Changing a minibinder against a DUF1871 family protein

The binder covered a surface formed by two loops and the neighbouring helices of its target, a DUF1871 family protein from Enterobacterales. This surface mixed acidic side chains with aliphatic and aromatic ones, and included stretches of exposed backbone. All structures and binding effects described here were computed, and none was measured.

Target sequence: MNDRFLYEQVRTVLLQEWDPIGINDLIEASDEYDAYVQPICEMLYAGKEIEDIYQYLHWIATDNMCLNGDSDLDRIIAEKLFYLPKSH

Starting minibinder, 94 residues: GLRKEIKEFLEFMEPFLSELEKEIEKLPEKLKKRVKNLREQRNRLSLLYEGKISKSKSKEYPGVPAATLETAYERFKQRAARFKKSYYEWLKSQ

Co-folded model of the target and the binder:
Amino acid sequence: MNDRFLYEQVRTVLLQEWDPIGINDLIEASDEYDAYVQPICEMLYAGKEIEDIYQYLHWIATDNMCLNGDSDLDRIIAEKLFYLPKSH
Amino acid sequence: GLRKEIKEFLEFMEPFLSELEKEIEKLPEKLKKRVKNLREQRNRLSLLYEGKISKSKSKEYPGVPAATLETAYERFKQRAARFKKSYYEWLKSQ
Repeated sequence: MNDRFLYEQVRTVLLQEWDPIGINDLIEASDEYDAYVQPICEMLYAGKEIEDIYQYLHWIATDNMCLNGDSDLDRIIAEKLFYLPKSH
Repeated sequence: GLRKEIKEFLEFMEPFLSELEKEIEKLPEKLKKRVKNLREQRNRLSLLYEGKISKSKSKEYPGVPAATLETAYERFKQRAARFKKSYYEWLKSQ
């Protein structure tokens, strides 16, 4: 049985707090970051460090989303993801 | 083909973004951020199209391949369409 608790927390952080595209006020764009949720969950279960999570977020924004990037935001979000509880 | 479609879309988007950027300070902050992001996306897509930057190598992140010219184009097109809808809705509210 898959544990969806971490998945939904990661999804919420990416959409509500990270949102580098600036679309979290659009219902039709609520799935914008979904492709990255499971890979981040896997990193967290594997015990990856904050720096690894940061590098992934920054790569997504610059490579996949073609933005200039915001390293300060990416580090804040990586730290938040790192400390998410994996279960209730 | 697809390369011709991408070239035409890049040419179409340039005057659209340029006109918005002339009066960008009149836009609400969320729309201003999206105009800036669309400009960045157009610039990256144009460089990919011209072959002036190569496709990023994946860092071997599971389940997420590096962007291709085609996926970058499709994402840019979608974001432009969503912005246009939001922008016209904002204009009507003025």

The binder met the target with its second helix, its third helix and the long loop between them. Each step made one change to the working design, meaning the best design found up to that point, and was judged against it.

The first step was Y61Q, in the binder's loop, where the tyrosine lay against target Y56 and W59. Computed binding went down, and the change was dropped. Glutamine still reached both rings, and the backbone of binder P62 gained a hydrogen bond to target Y56, while binder K30 lost its packing with target D25. A polar amide was probably a poorer partner than tyrosine for this aromatic patch.

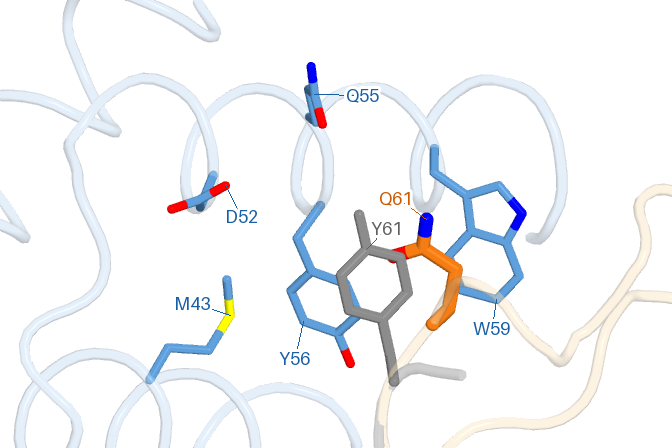
Y61Q near target Q55, Y56 and W59, with the old side chain in gray, the new one in orange and target residues in blue. Here and below, any dashes link polar atoms that lie close in one sampled model; the description keeps to bonds found in a majority of the models.

Step 2, Y88E, replaced a tyrosine in the binder's third helix that had no lasting contact with the target. Predicted binding was improved, and Y88E entered the working design. The glutamate made no lasting contact either, so the interface did not explain the gain. An effect on the binder's own helix or charge balance was one possibility.

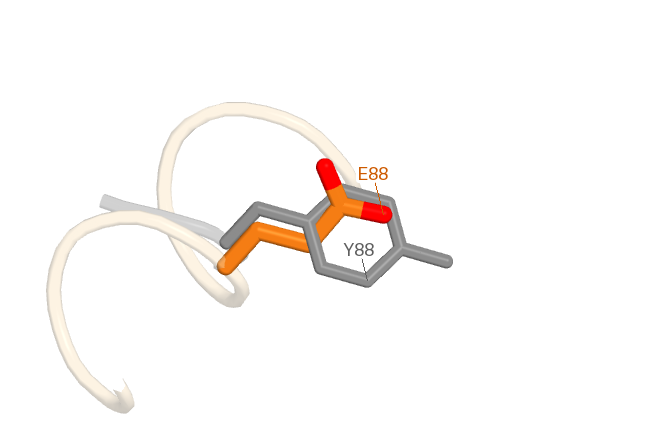
Y88E on the binder, with no target residue near enough to be drawn.

Step 3 was N37S, in the second helix. The asparagine had hydrogen-bonded to the backbone of target P20 and I21 and rested against L67. The change was expected to enhance affinity and was carried forward with Y88E. Serine kept the bond to I21 and also packed against that residue. Elsewhere, binder R34 reached target L26, and binder R79 lost its contacts with target M65. The shorter polar side chain may have let the helix settle against the target loop while still bonding to its backbone.

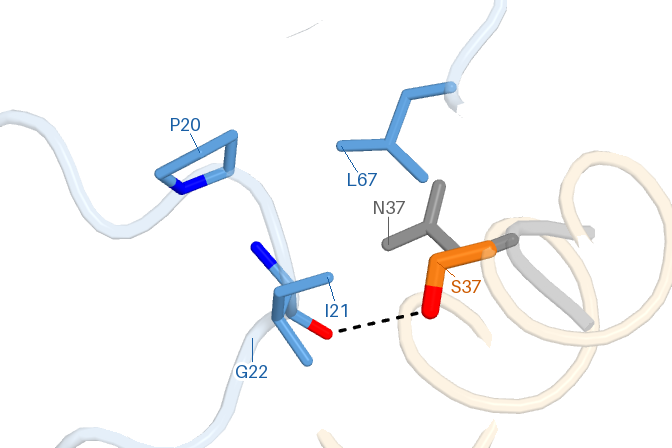
N37S beside target P20, I21, G22 and L67.

In step 4, R79Y replaced a third-helix arginine that lay against target I21 and formed a salt bridge with E32. Predicted binding was essentially unchanged, and the working design kept arginine. Tyrosine packed against both target residues and hydrogen-bonded to E32, while hydrogen bonds elsewhere were gained and lost. A neutral ring with a hydroxyl group could apparently stand in for the charged side chain.

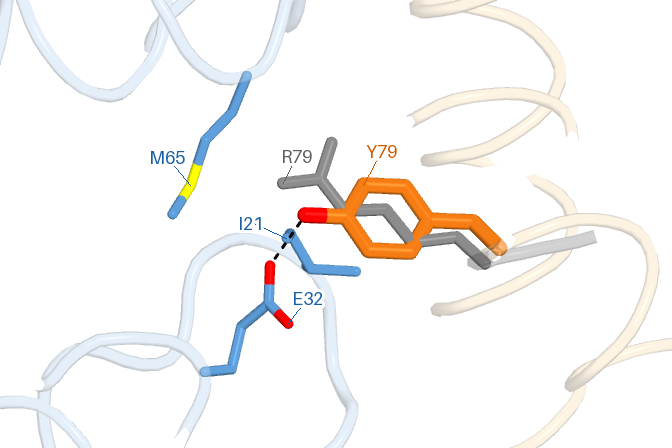
R79Y with target I21, E32 and M65.

Step 5, R34S, concerned a second-helix arginine that stretched across target G22, I23 and L26. The change was predicted to be damaging and was set aside. Serine hydrogen-bonded to the backbone of G22, and binder K59 met target W59, but the packing at position 34 was gone. The long aliphatic stem of arginine can act as a hydrophobic surface, and its loss probably outweighed the new bond.

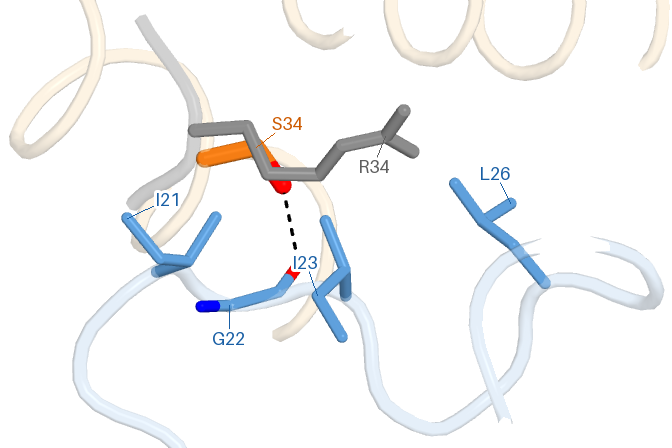
R34S next to target I21, G22, I23 and L26.

Step 6 was R82L, in the third helix. This arginine had a salt bridge with target E32, a hydrogen bond to the backbone of E28 and contact with A29. Predicted binding was reduced, so arginine stayed. Leucine touched only E28. Binder R79 regained its bond to target M65, but the backbones of binder S56 and A67 lost theirs to target D63. Leucine seemed to cover too little of the target to repay the polar contacts it removed.

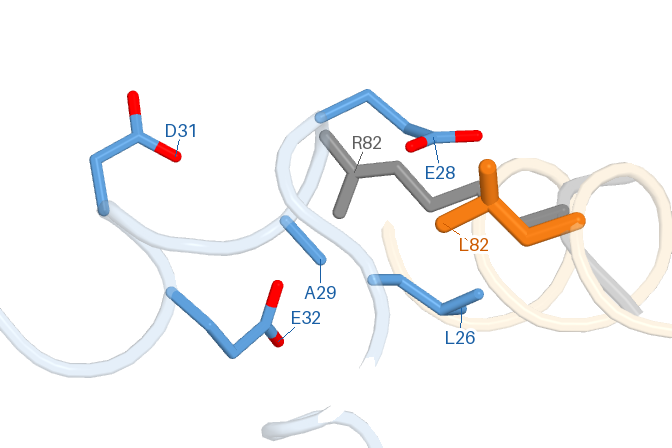
R82L among target L26, E28, A29 and E32.

Step 7, E40K, reversed a charge on the second helix, where glutamate lay against target L67 and N68 and hydrogen-bonded to the N68 backbone. Computed binding went down sharply, and the change was discarded. Lysine touched target C66 and made its own hydrogen bond to N68. Farther along the helix, binder K30 lost target D19, N24 and D25 and met G22 instead. A carboxylate can accept a hydrogen bond from a backbone NH, whereas lysine cannot, so losing that anchor may have shifted the helix.

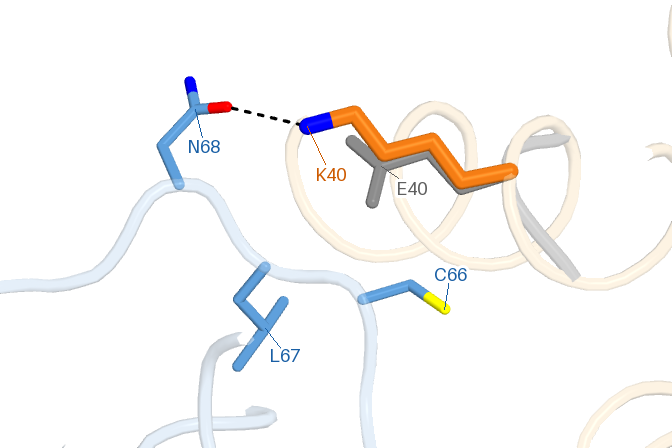
E40K near target C66, L67 and N68, with the old binder laid onto the new pose.

In step 8, R34K exchanged one basic residue for another at the binder position covering target G22, I23 and L26. The change was predicted to be tolerated, without a gain, and was not adopted. Lysine kept the packing with G22 and L26, bonded to the G22 backbone and formed a salt bridge with target D25. Taken with the serine result, this suggested that either long, basic side chain could serve here.

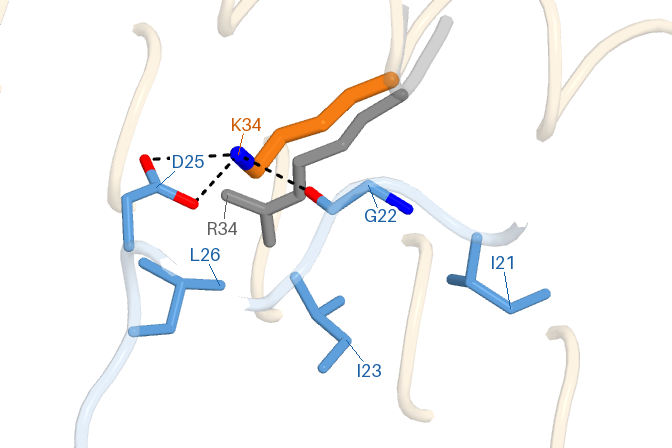
R34K alongside target G22, I23, D25 and L26.

Step 9, A66I, enlarged a binder loop residue that only grazed target W59, D63 and N64. Computed binding stayed about level, and alanine was retained. Isoleucine merely brushed W59, and binder R44 lost its hydrogen bond to the backbone of target T62. The extra hydrophobic bulk apparently found no pocket to fill.

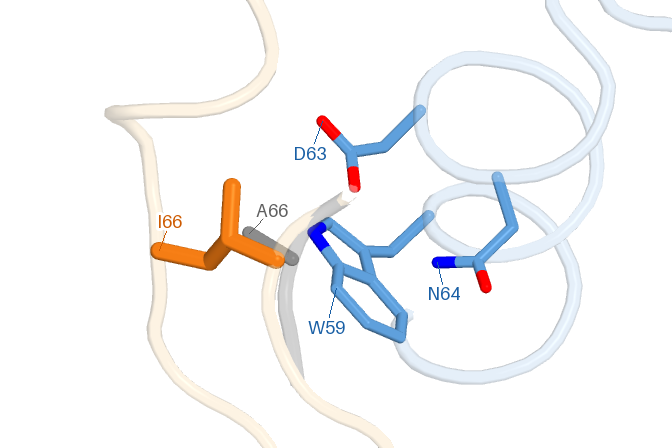
A66I near target W59, D63 and N64.

Step 10 was R79K, at the binder arginine that touched target I21 and paired with E32. Predicted binding was greatly reduced, and the working design stood. Lysine preserved both interactions, so the local contacts did not explain the size of the loss. Elsewhere, binder A67 lost its bond to target D63, while binder Q41 and V64 gained contacts. Since tyrosine had been tolerated, the site may have preferred a long side chain ending in a flat group, with positive charge alone being insufficient.

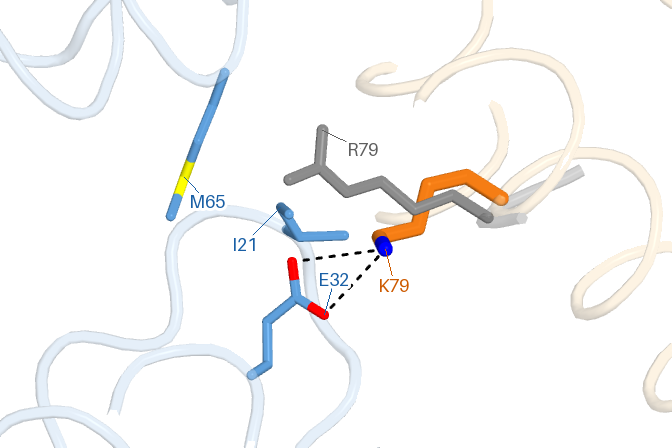
R79K beside target I21, E32 and M65.

Step 11, R75L, replaced a third-helix arginine that had bonded to target N64 in the starting design but only skimmed E32 and Y36 in the working design. The change was expected to reduce affinity and was not kept. Leucine made only glancing contact with N64, and the backbone bond from binder A67 to target D63 disappeared. Such sparse contacts gave little explanation, although a long, positive side chain plausibly suited the acidic surroundings.

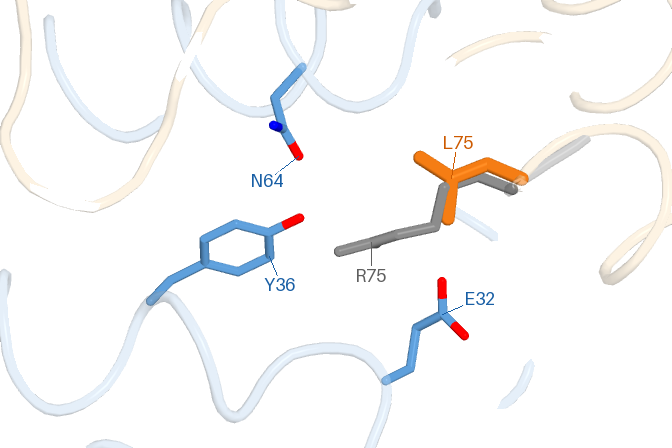
R75L with target E32, Y36 and N64.

In step 12, K85M removed a charge from the third helix at a position with no persistent target contact. Computed binding went down, and lysine remained. Methionine made no persistent contact either, leaving the cause uncertain. Target E28 lay nearby, so a loose electrostatic attraction may have been lost.

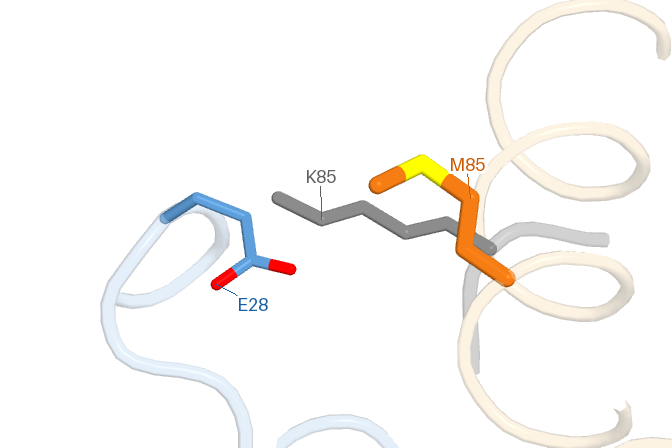
K85M and target E28.

Step 13, Y61M, returned to the binder tyrosine that rested on target Y56 and W59. Predicted binding was about the same, and the change was not taken up. Methionine packed against both rings. Binder K30 and R34 gained contacts around target G22 and D25, while binder A67 lost its bond to target D63. Methionine resembles glutamine in size but is nonpolar, which pointed to hydrophobic character as the useful property.

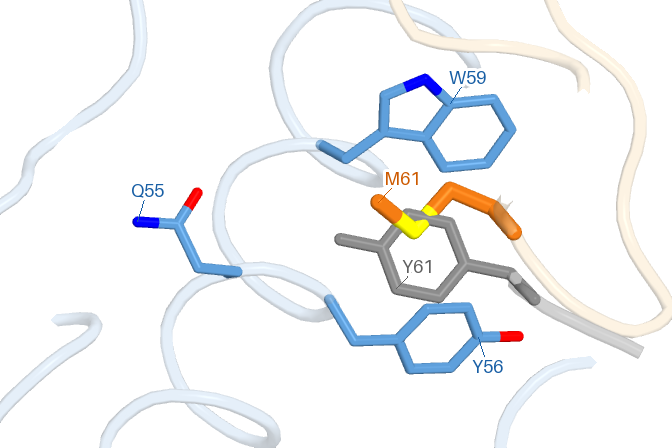
Y61M near target Q55, Y56 and W59.

Step 14, Y61F, removed just the hydroxyl group from the same tyrosine over target Y56 and W59. This was predicted to be neutral, and tyrosine stayed. Phenylalanine kept both contacts and also touched target Q55. The hydroxyl thus appeared dispensable, as would be expected of a position that worked through nonpolar packing.

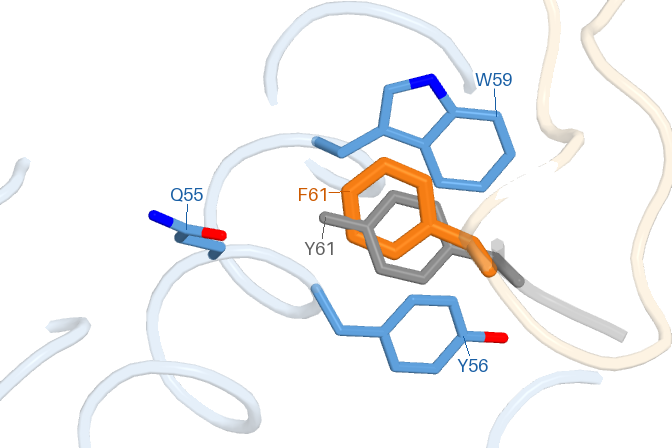
Y61F beside target Q55, Y56 and W59.

Step 15 was S37I, at the binder serine that sat against target I21 and hydrogen-bonded to its backbone. Predicted binding was reduced, and serine was retained. Isoleucine still touched I21 but could not make the bond. Despite some new contacts elsewhere, binder K33 and R82 lost their bonds to the target backbone, and binder R34 parted from target I23. A branched, nonpolar residue probably crowded the loop and left a backbone group without its partner.

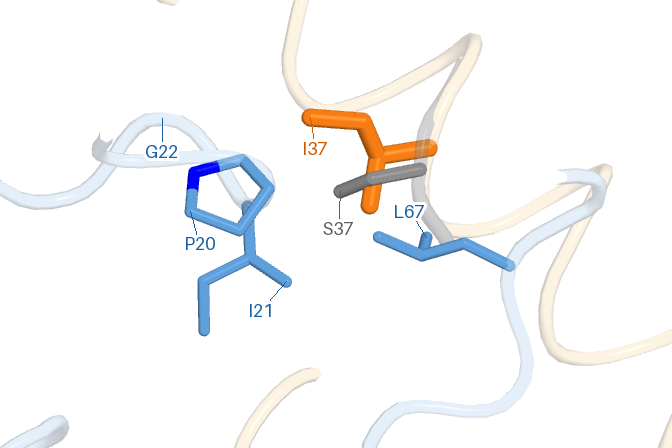
S37I with target P20, I21, G22 and L67.

In step 16, S56A altered a binder loop residue whose backbone hydrogen-bonded to target D63. Computed binding hardly moved, and the working design kept serine. Alanine had no regular contact with the target, which suggested that this particular bond contributed little.

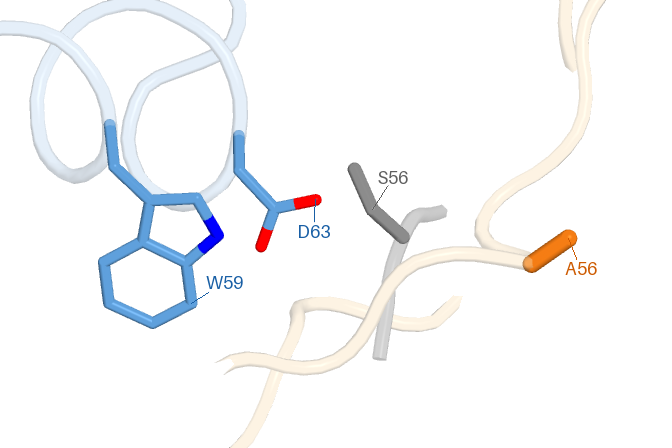
S56A near target W59 and D63.

Step 17, R82W, replaced the binder arginine that paired with target E32, bonded to the E28 backbone and touched A29. The change was predicted to be advantageous and joined Y88E and N37S in the working design. Tryptophan spread across target I23, L26, E28, A29 and E32. In the binder's loop, V64 gained packing with target Y56 and N64, and A66 with W59. Binder S56 and A67 lost backbone bonds to target D63, and binder R34 no longer touched target I23. The broad indole ring reached hydrophobic residues that leucine had missed, and this coverage probably more than repaid the lost salt bridge.

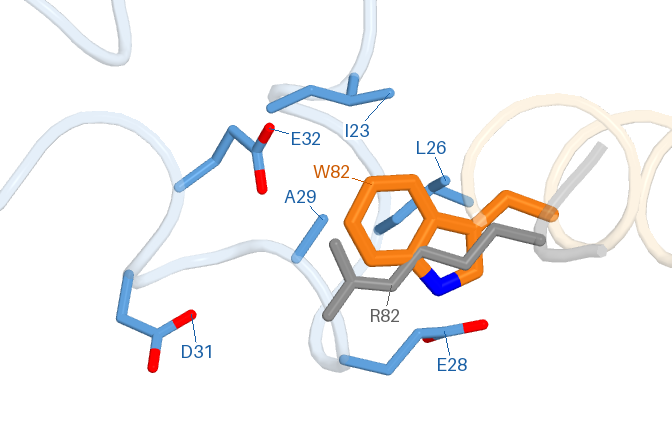
R82W among target I23, L26, E28, A29 and E32.

Step 18 was F76I, at a third-helix phenylalanine with no sustained target contact. Predicted binding was effectively unchanged, and phenylalanine stayed. Isoleucine touched target C66. Binder R75 exchanged its bond to the target N64 backbone for a salt bridge with E32, binder K33 left target P20, and binder K85 lost a salt bridge it had by then formed with target E28. The gains and losses seemed to cancel.

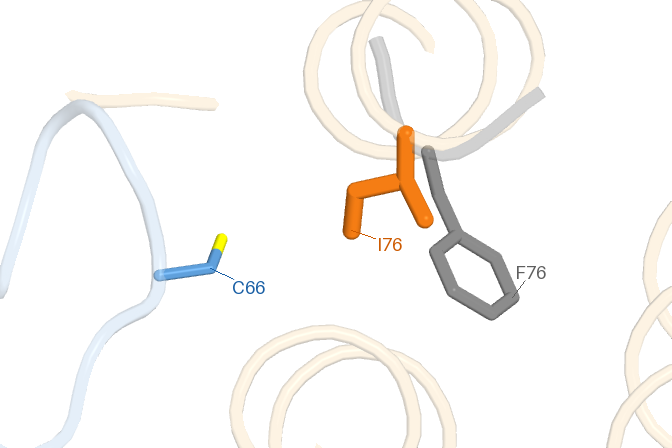
F76I and target C66.

Step 19, E40T, put a short, neutral residue in place of the binder glutamate that lay against target L67 and N68 and bonded to the N68 backbone. Computed binding went down steeply, and the change was rejected. Threonine kept the packing with both residues but lacked the hydrogen bond, and no other contact changed. Together with E40K, this suggested that the position depended on a carboxylate able to reach the target backbone.

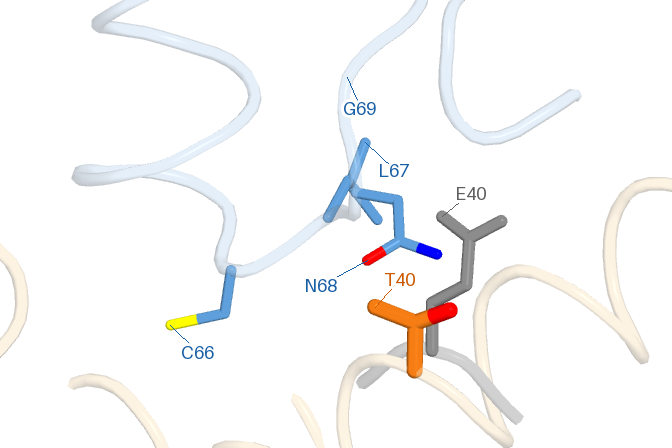
E40T next to target C66, L67, N68 and G69.

The best design overall was the one reached at step 17, N37S/R82W/Y88E. Its predicted binding was greatly improved over that of the starting design, and its interface was modelled with confidence.

Final sequence: GLRKEIKEFLEFMEPFLSELEKEIEKLPEKLKKRVKSLREQRNRLSLLYEGKISKSKSKEYPGVPAATLETAYERFKQRAAWFKKSYEEWLKSQ

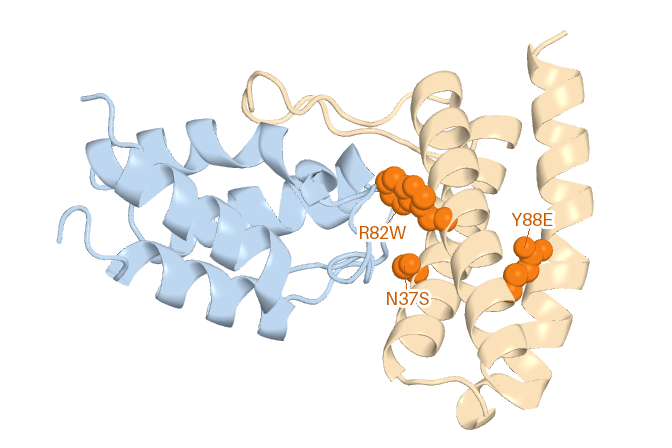
The whole final complex, with the target in pale blue, the binder in pale orange and the side chains of N37S/R82W/Y88E as orange spheres.

Along the binder's second helix, the predictions favored side chains that could bond to the exposed backbone of the target's loops. Position 40 needed glutamate beside target N68, and both lysine and threonine carried large predicted penalties. Position 37 did best with a small, polar serine against target I21, in preference to asparagine or isoleucine. Position 34 called for the length of arginine or lysine over target G22 and L26. Binder K30, K33, Q41, R44 and V64 also formed part of the final interface, but their preferences were not tested.

On the target's hydrophobic patches, the predictions favored broad nonpolar contact. Binder position 82 did best with tryptophan, which spanned the surface from target I23 to E32, whereas leucine fell short. Position 61 accepted tyrosine, phenylalanine or methionine against target Y56 and W59, but fared worse with glutamine. Isoleucine at binder position 66 or 76 brought no predicted benefit.

Near target E28, E32 and N64, the predictions favored keeping binder R75 and K85, with arginine or tyrosine at position 79. Glutamate was preferred to tyrosine at binder position 88, for reasons the contacts did not reveal. The changes to avoid on this helix were leucine at 75 or 82, methionine at 85 and, conservative though it looked, lysine at 79.